The target is a CHC2-type zinc finger domain-containing protein from Xanthomonas, or possibly one domain of it: MGKKFSNEQLEILRSIPLTDALDQLGLYWKADRDYKPRGAKEGKRYFVSMDEKVFELQVTGMKWFDMQTKKGGGGAIDLVMYLYDVDFVAAVKKLLHLPKKGL

The starting design is a 74-residue minibinder: PPLSYEERLAIAVERTIAYLLETVPPDIPIEELEYQVFLGLMDEGISTNSDEIKEVIEEIAERIREIQRRRAAQ

Modelled complex:
Amino acid sequence: MGKKFSNEQLEILRSIPLTDALDQLGLYWKADRDYKPRGAKEGKRYFVSMDEKVFELQVTGMKWFDMQTKKGGGGAIDLVMYLYDVDFVAAVKKLLHLPKKGL
Amino acid sequence: PPLSYEERLAIAVERTIAYLLETVPPDIPIEELEYQVFLGLMDEGISTNSDEIKEVIEEIAERIREIQRRRAAQ
Repeated sequence: MGKKFSNEQLEILRSIPLTDALDQLGLYWKADRDYKPRGAKEGKRYFVSMDEKVFELQVTGMKWFDMQTKKGGGGAIDLVMYLYDVDFVAAVKKLLHLPKKGL
Repeated sequence: PPLSYEERLAIAVERTIAYLLETVPPDIPIEELEYQVFLGLMDEGISTNSDEIKEVIEEIAERIREIQRRRAAQ
């Protein structure tokens, strides 16, 4: 029995704003209010705590980038795969089993 | 046939370098330059695993830095 996800489910998950996804996952995060972007494309920096790790993420819209590991992606599924070090199926399952926020 | 991943990457790299050479300050910290490279590649539709994109980002950032150094030496 293999797990398959509908295109509608994936589209919903890909549209979740990244900080909303962090909230729904129960992860503590904090914006770095002192961060000043030096490039033309504006970004915001967030610290995300998970277990014993603190991630420093740059976020521009749905794009995210870890300044220390130089790994990045787009959307909440990619972010969950990165933060939890899990594959696509596991990441989608985590997001699907969360309380819906105002949907 | 549609362009391969490697062909799309090569185009994205060329466009990203051209854009950043005209838009970033020459004293930009390297980690900020790498972030701008990432954004440029993502804006061009490049999606890849984390290990592959890291190497590409580092190579592009170093190439931009080398061009900046050559321009400053003139």

The site is rich in basic residues. A target loop presents R38 and K41, and nearby strands carry R45, K63, K70 and K71, along with the aromatic W64 and F65 and a run of glycines. The binder meets this surface mainly with its second helix, helped by the preceding loop and the third helix. All structures and changes in binding described here come from a computational model and are not measurements.

The first variant changes D to K at position 43, in the binder's second helix. Predicted binding is reduced. D43 forms salt bridges with target K41 and K63, whereas the lysine finds no lasting partner and the binder adopts a different pose. A positive charge facing these lysines probably replaces attraction with repulsion. The starting sequence remains the working design.

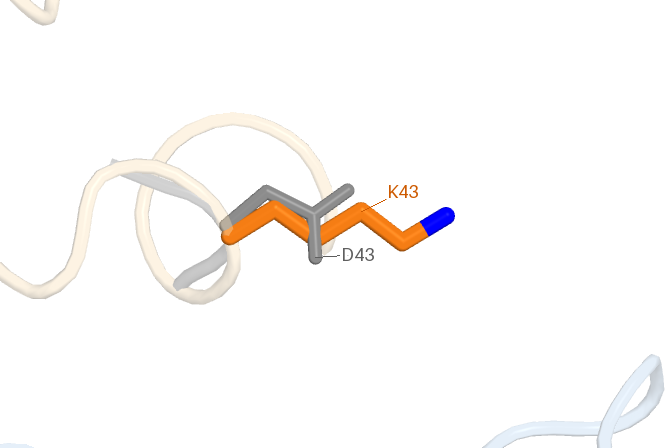
D to K at position 43, with the old binder overlaid on the new pose and no target residue near enough to draw; close-ups show the old side chain in gray, the new in orange and target residues in blue. Here and below, any dashes link polar atoms that lie close in one sampled model; some don't hold up in repeat predictions, and the text doesn't count them.

With K to D at position 54, in the third helix, predicted binding is essentially unchanged. Both side chains lie against target K70. The aspartate adds a salt bridge to target K71, and binder P25 meets target R38, but binder D51 and E58 lose their bridges to K71 and K70. The gains and losses may cancel, and K54 stays.

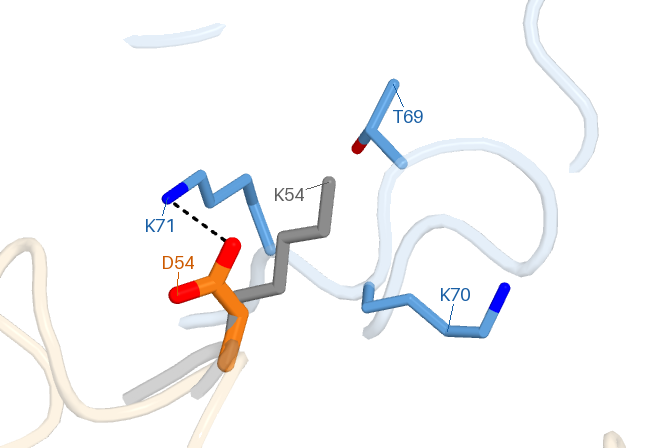
K to D at position 54, with target T69, K70 and K71.

Changing K to R at position 54 also makes little difference to the calculation. Arginine keeps the positive charge and rests against target K70 as lysine does. It is not adopted.

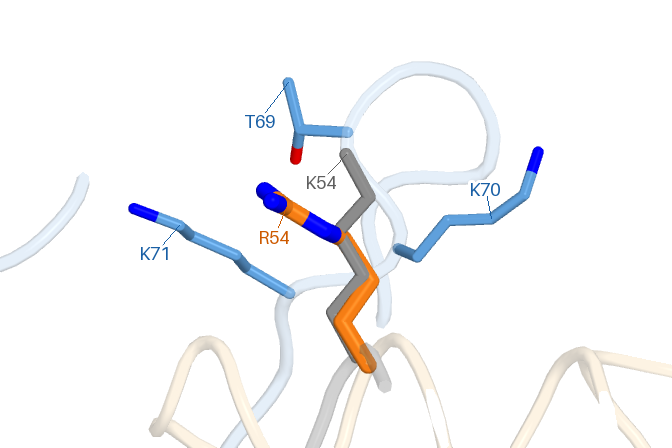
K to R at position 54, beside target T69, K70 and K71.

Next is K to A at position 54, and the modelled interface improves. Alanine still touches target K70. Binder F38 gains contact with target K63, while binder Y19 leaves target K41 and E58 loses its salt bridge to K70. Charge alone does not account for this, since aspartate brings no benefit. A small, helix-friendly residue may simply fit better here, though the contacts do not settle the matter. A54 enters the working design.

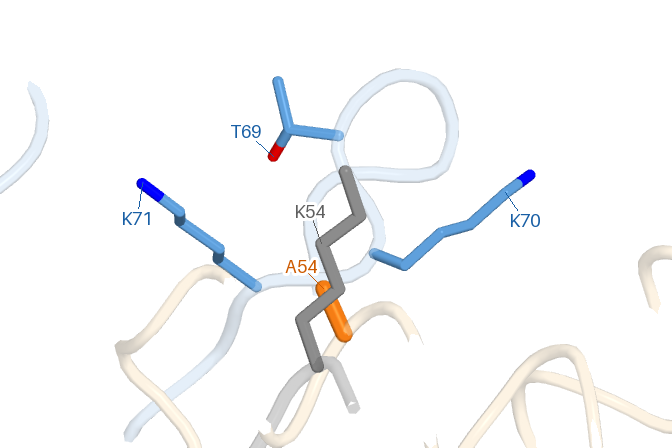
K to A at position 54, next to target T69, K70 and K71.

Substituting Q to E at position 36, in the second helix, makes predicted binding stronger. Glutamine lies against target G39 and hydrogen-bonds to the backbone of K41. Glutamate does the same and also bonds to the backbone of A40. A carboxylate is a good acceptor for backbone NH groups, which probably suits this loop. Binder E32 gives up its salt bridge with target R45, but gains contact with P37 and a hydrogen bond to the G39 backbone. E36 is carried forward.

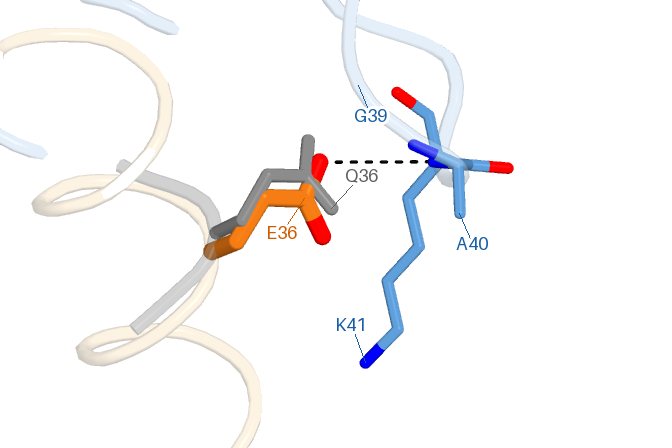
Q to E at position 36, with target G39, A40 and K41.

After I to E at position 57, in the third helix, the design is much less likely to bind, by the model. Isoleucine sits against the ring of target F65, while glutamate only grazes F65 and K70. A salt bridge that the working design has between binder E31 and target R45 also disappears. Even on a basic target, this spot appears to need a nonpolar side chain. I57 is retained.

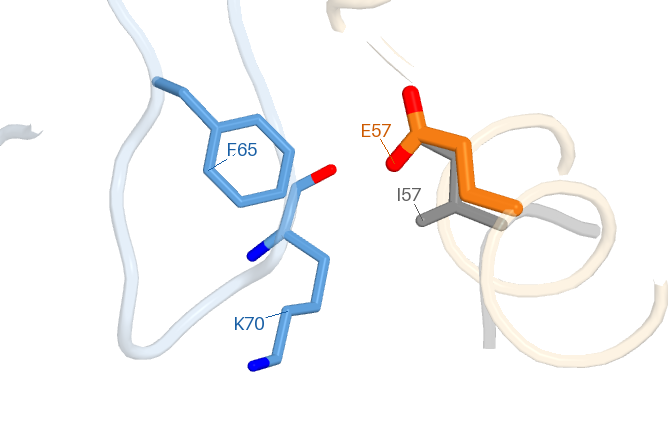
I to E at position 57, near target F65 and K70.

The substitution E to K at position 32, in the second helix, is strongly disfavored by the calculation. E32 hydrogen-bonds to the target's Y35 and to the backbone of R38 and G39, and lies along Y35, P37 and R38. Lysine keeps the bond to Y35 but loses the backbone bonds and the P37 contact. Binder I28 and E36 also lose part of their hold on this loop. A positive charge near target R38 and R45 is a likely cause, and E32 stays.

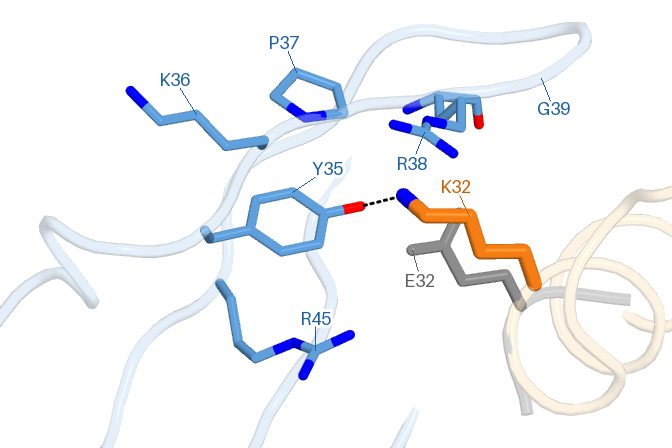
E to K at position 32, with target Y35 through G39 and R45.

With F to Y at position 38, also in the second helix, the modelled interface deteriorates sharply. Phenylalanine nestles among target K63, W64, F65 and G72. Tyrosine hydrogen-bonds to the backbone of W64 and G73, but no longer fits closely against K63 and W64. The contact of binder I57 with target F65 is lost, as is the bridge from binder E31 to target R45. The pocket seems too snug to take a hydroxyl without disturbing its surroundings. F38 remains.

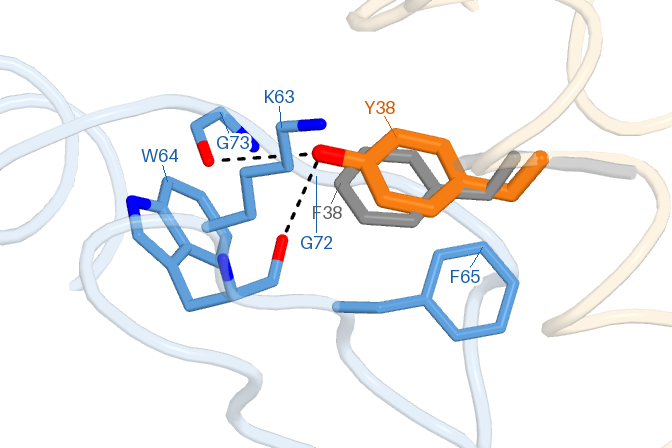
F to Y at position 38, among target K63, W64, F65, G72 and G73.

Shortening E to D at position 32 leaves predicted binding about the same. Aspartate keeps the hydrogen bond to the target's Y35 and trades the other loop contacts for a salt bridge with R45. Negative charge appears to matter more here than the exact partners. The working design keeps glutamate.

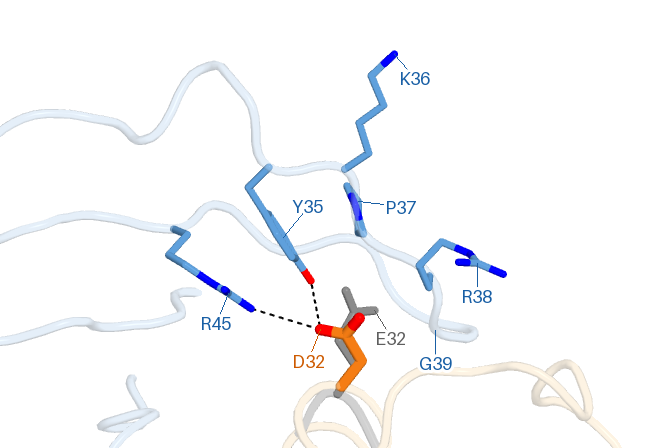
E to D at position 32, alongside target Y35 through G39 and R45.

For E to R at position 58, in the third helix, the model gives no appreciable change. In the working design, E58 touches target K70 without forming a salt bridge, and arginine does likewise. With no ion pair to break, charge reversal seems to be tolerated. The substitution is not kept.

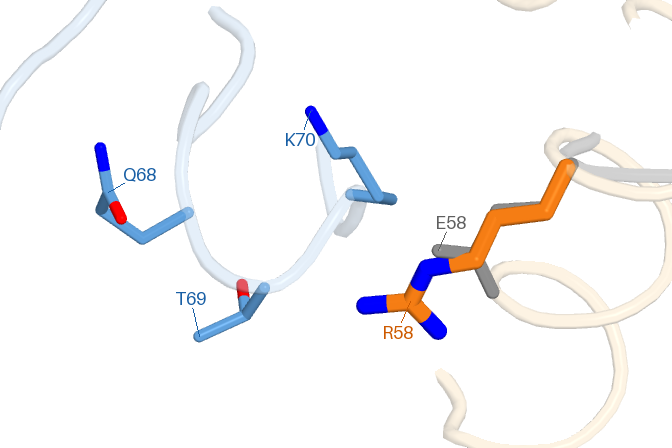
E to R at position 58, with target Q68, T69 and K70.

Trimming E to A at position 36 makes predicted binding weaker. Alanine only brushes target G39 and has no side-chain group to bond with the backbone of A40 and K41. Nearby contacts rearrange: binder E32 picks up target R45 and Q58 but leaves P37, binder Y35 meets target A40, and binder E31 loses R45. The new contacts apparently do not replace the backbone hydrogen bonds, so E36 is retained.

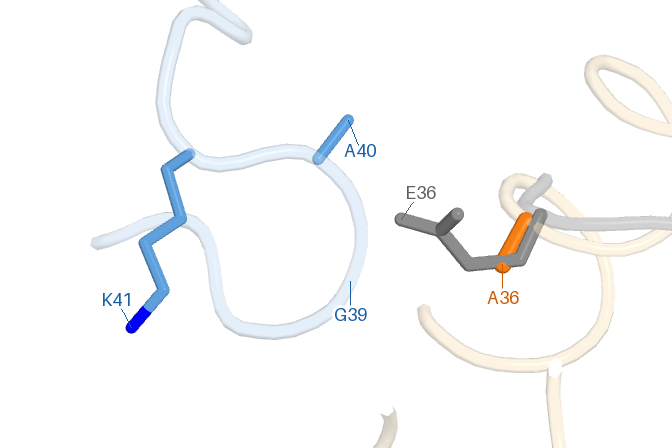
E to A at position 36, beside target G39, A40 and K41.

Changing Y to K at position 19, in the first helix, leaves predicted binding roughly level. The tyrosine has no persistent contact with the target in the working design, and lysine makes none either. Binder I28 slips off target R38 at no evident cost. Y19 stays.

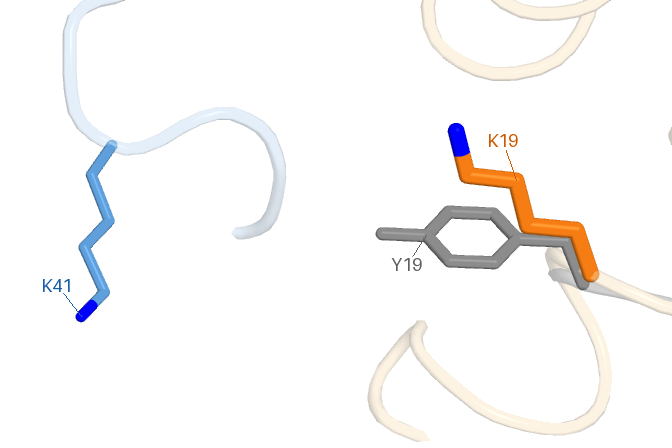
Y to K at position 19, with target K41.

The substitution N to R at position 49, in the loop between the second and third helices, is favored by the calculation. Asparagine only skims target K71, G72 and Y82. The longer arginine lies against the rings of target W64 and Y82 and forms a salt bridge with D78. Its flat, charged tip suits aromatic and acidic neighbours, which probably explains why a positive charge helps in this corner of a largely basic site. R49 joins the working design.

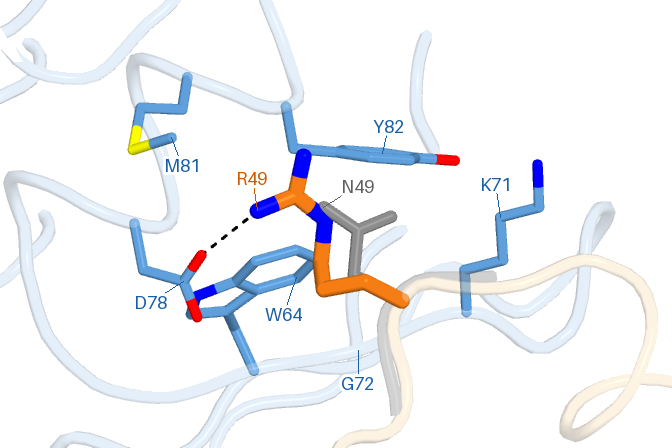
N to R at position 49, with target W64, K71, G72, D78, M81 and Y82.

On changing F to L at position 38, predicted binding is greatly reduced. Leucine still reaches target F65 and G72, but not K63 or W64. Binder R49 also loses target W64, and binder I28 and E31 lose target R38 and R45. Together with the tyrosine variant, this suggests a pocket that needs both the shape and the nonpolar character of phenylalanine. F38 is kept.

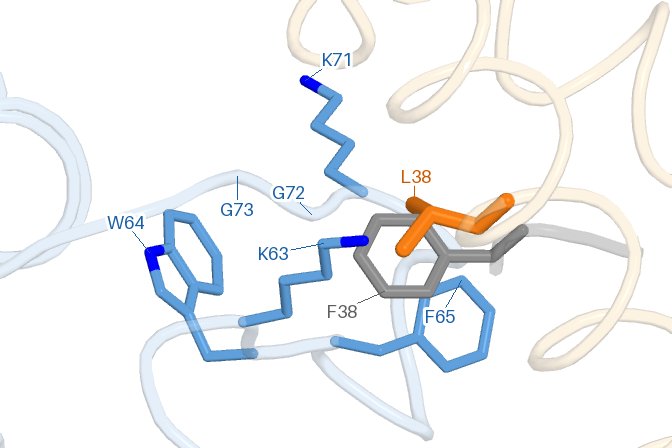
F to L at position 38, with target K63, W64, F65, K71, G72 and G73.

With E to Y at position 32, the design is less likely to bind, by the model. The ring rests against the target's Y35 and R38 but makes none of glutamate's hydrogen bonds. Binder E36 gains contact with target A40, while binder D27 and I28 lose target R38 and binder E31 loses R45. This fits the other variants here, since only another acid stands in for glutamate. The substitution is dropped.

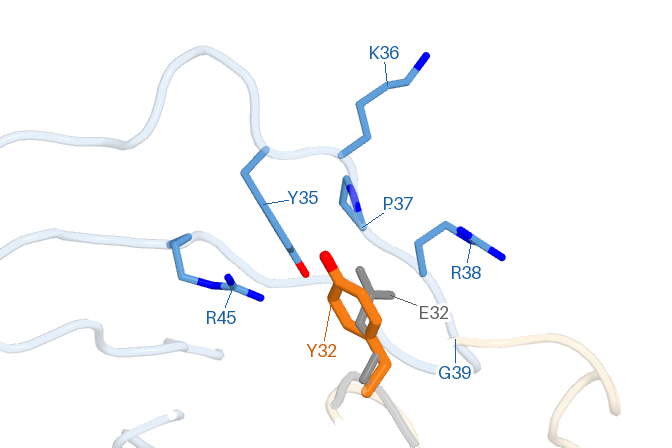
E to Y at position 32, against target Y35 through G39 and R45.

Replacing R with A at position 65, in the third helix, leaves predicted binding effectively unchanged. Neither side chain engages the target. Binder E36 gains contact with target A40 and binder E32 loses its bond to the G39 backbone, with no clear net effect. R65 remains.

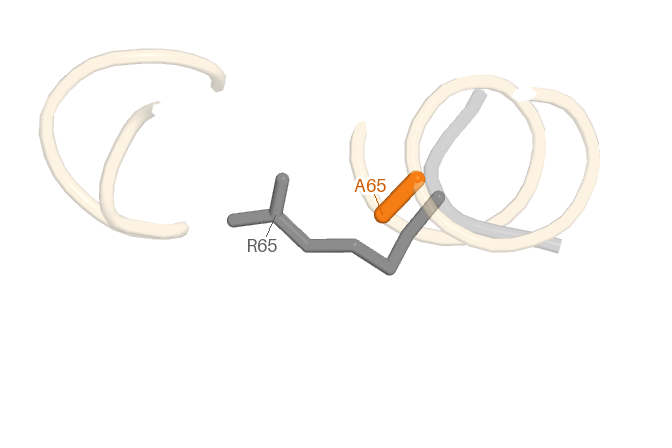
R to A at position 65, with no target residue close enough to draw.

The best design overall carries K to A at position 54, Q to E at position 36 and N to R at position 49. Its predicted binding is much stronger than at the start, and the model is confident in its interface. Its sequence is: PPLSYEERLAIAVERTIAYLLETVPPDIPIEELEYEVFLGLMDEGISTRSDEIAEVIEEIAERIREIQRRRAAQ

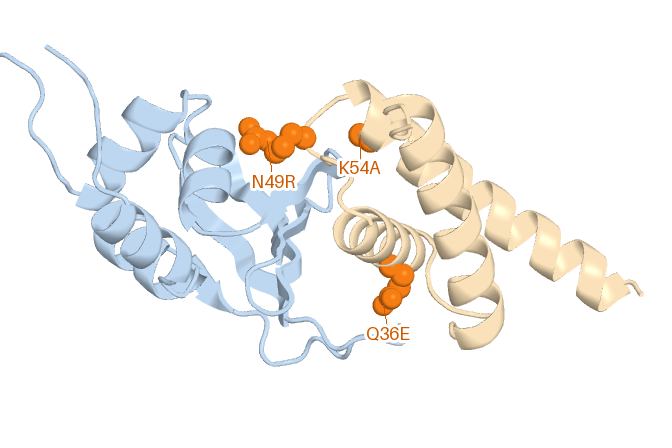
The final complex, with the target in pale blue, the binder in pale orange and the side chains that differ from the start as orange spheres.

For this target, the predictions favor a nonpolar core flanked by well-placed charges. The core needs phenylalanine at binder position 38, against target K63, W64, F65 and G72, and a hydrophobic residue such as isoleucine at 57, against F65. Binder Y35, L39 and M42 add to this surface, though they are not varied here. Acids are favored along the second helix: glutamate or aspartate at 32, glutamate at 36 for the target loop's backbone, and aspartate at 43 for target K41 and K63. Arginine at 49 extends the interface to target D78 and Y82, and alanine is preferred to the charged residues tried at 54. Positions 19, 58 and 65 tolerate the changes tested.

The model disfavors lysine at 32 or 43, tyrosine at 32, alanine at 36, glutamate at 57, and either tyrosine or leucine at 38. Each charge is best matched to its immediate neighbours on the target, and new hydrogen bonds are unlikely to help if they loosen the packing around target W64 and F65.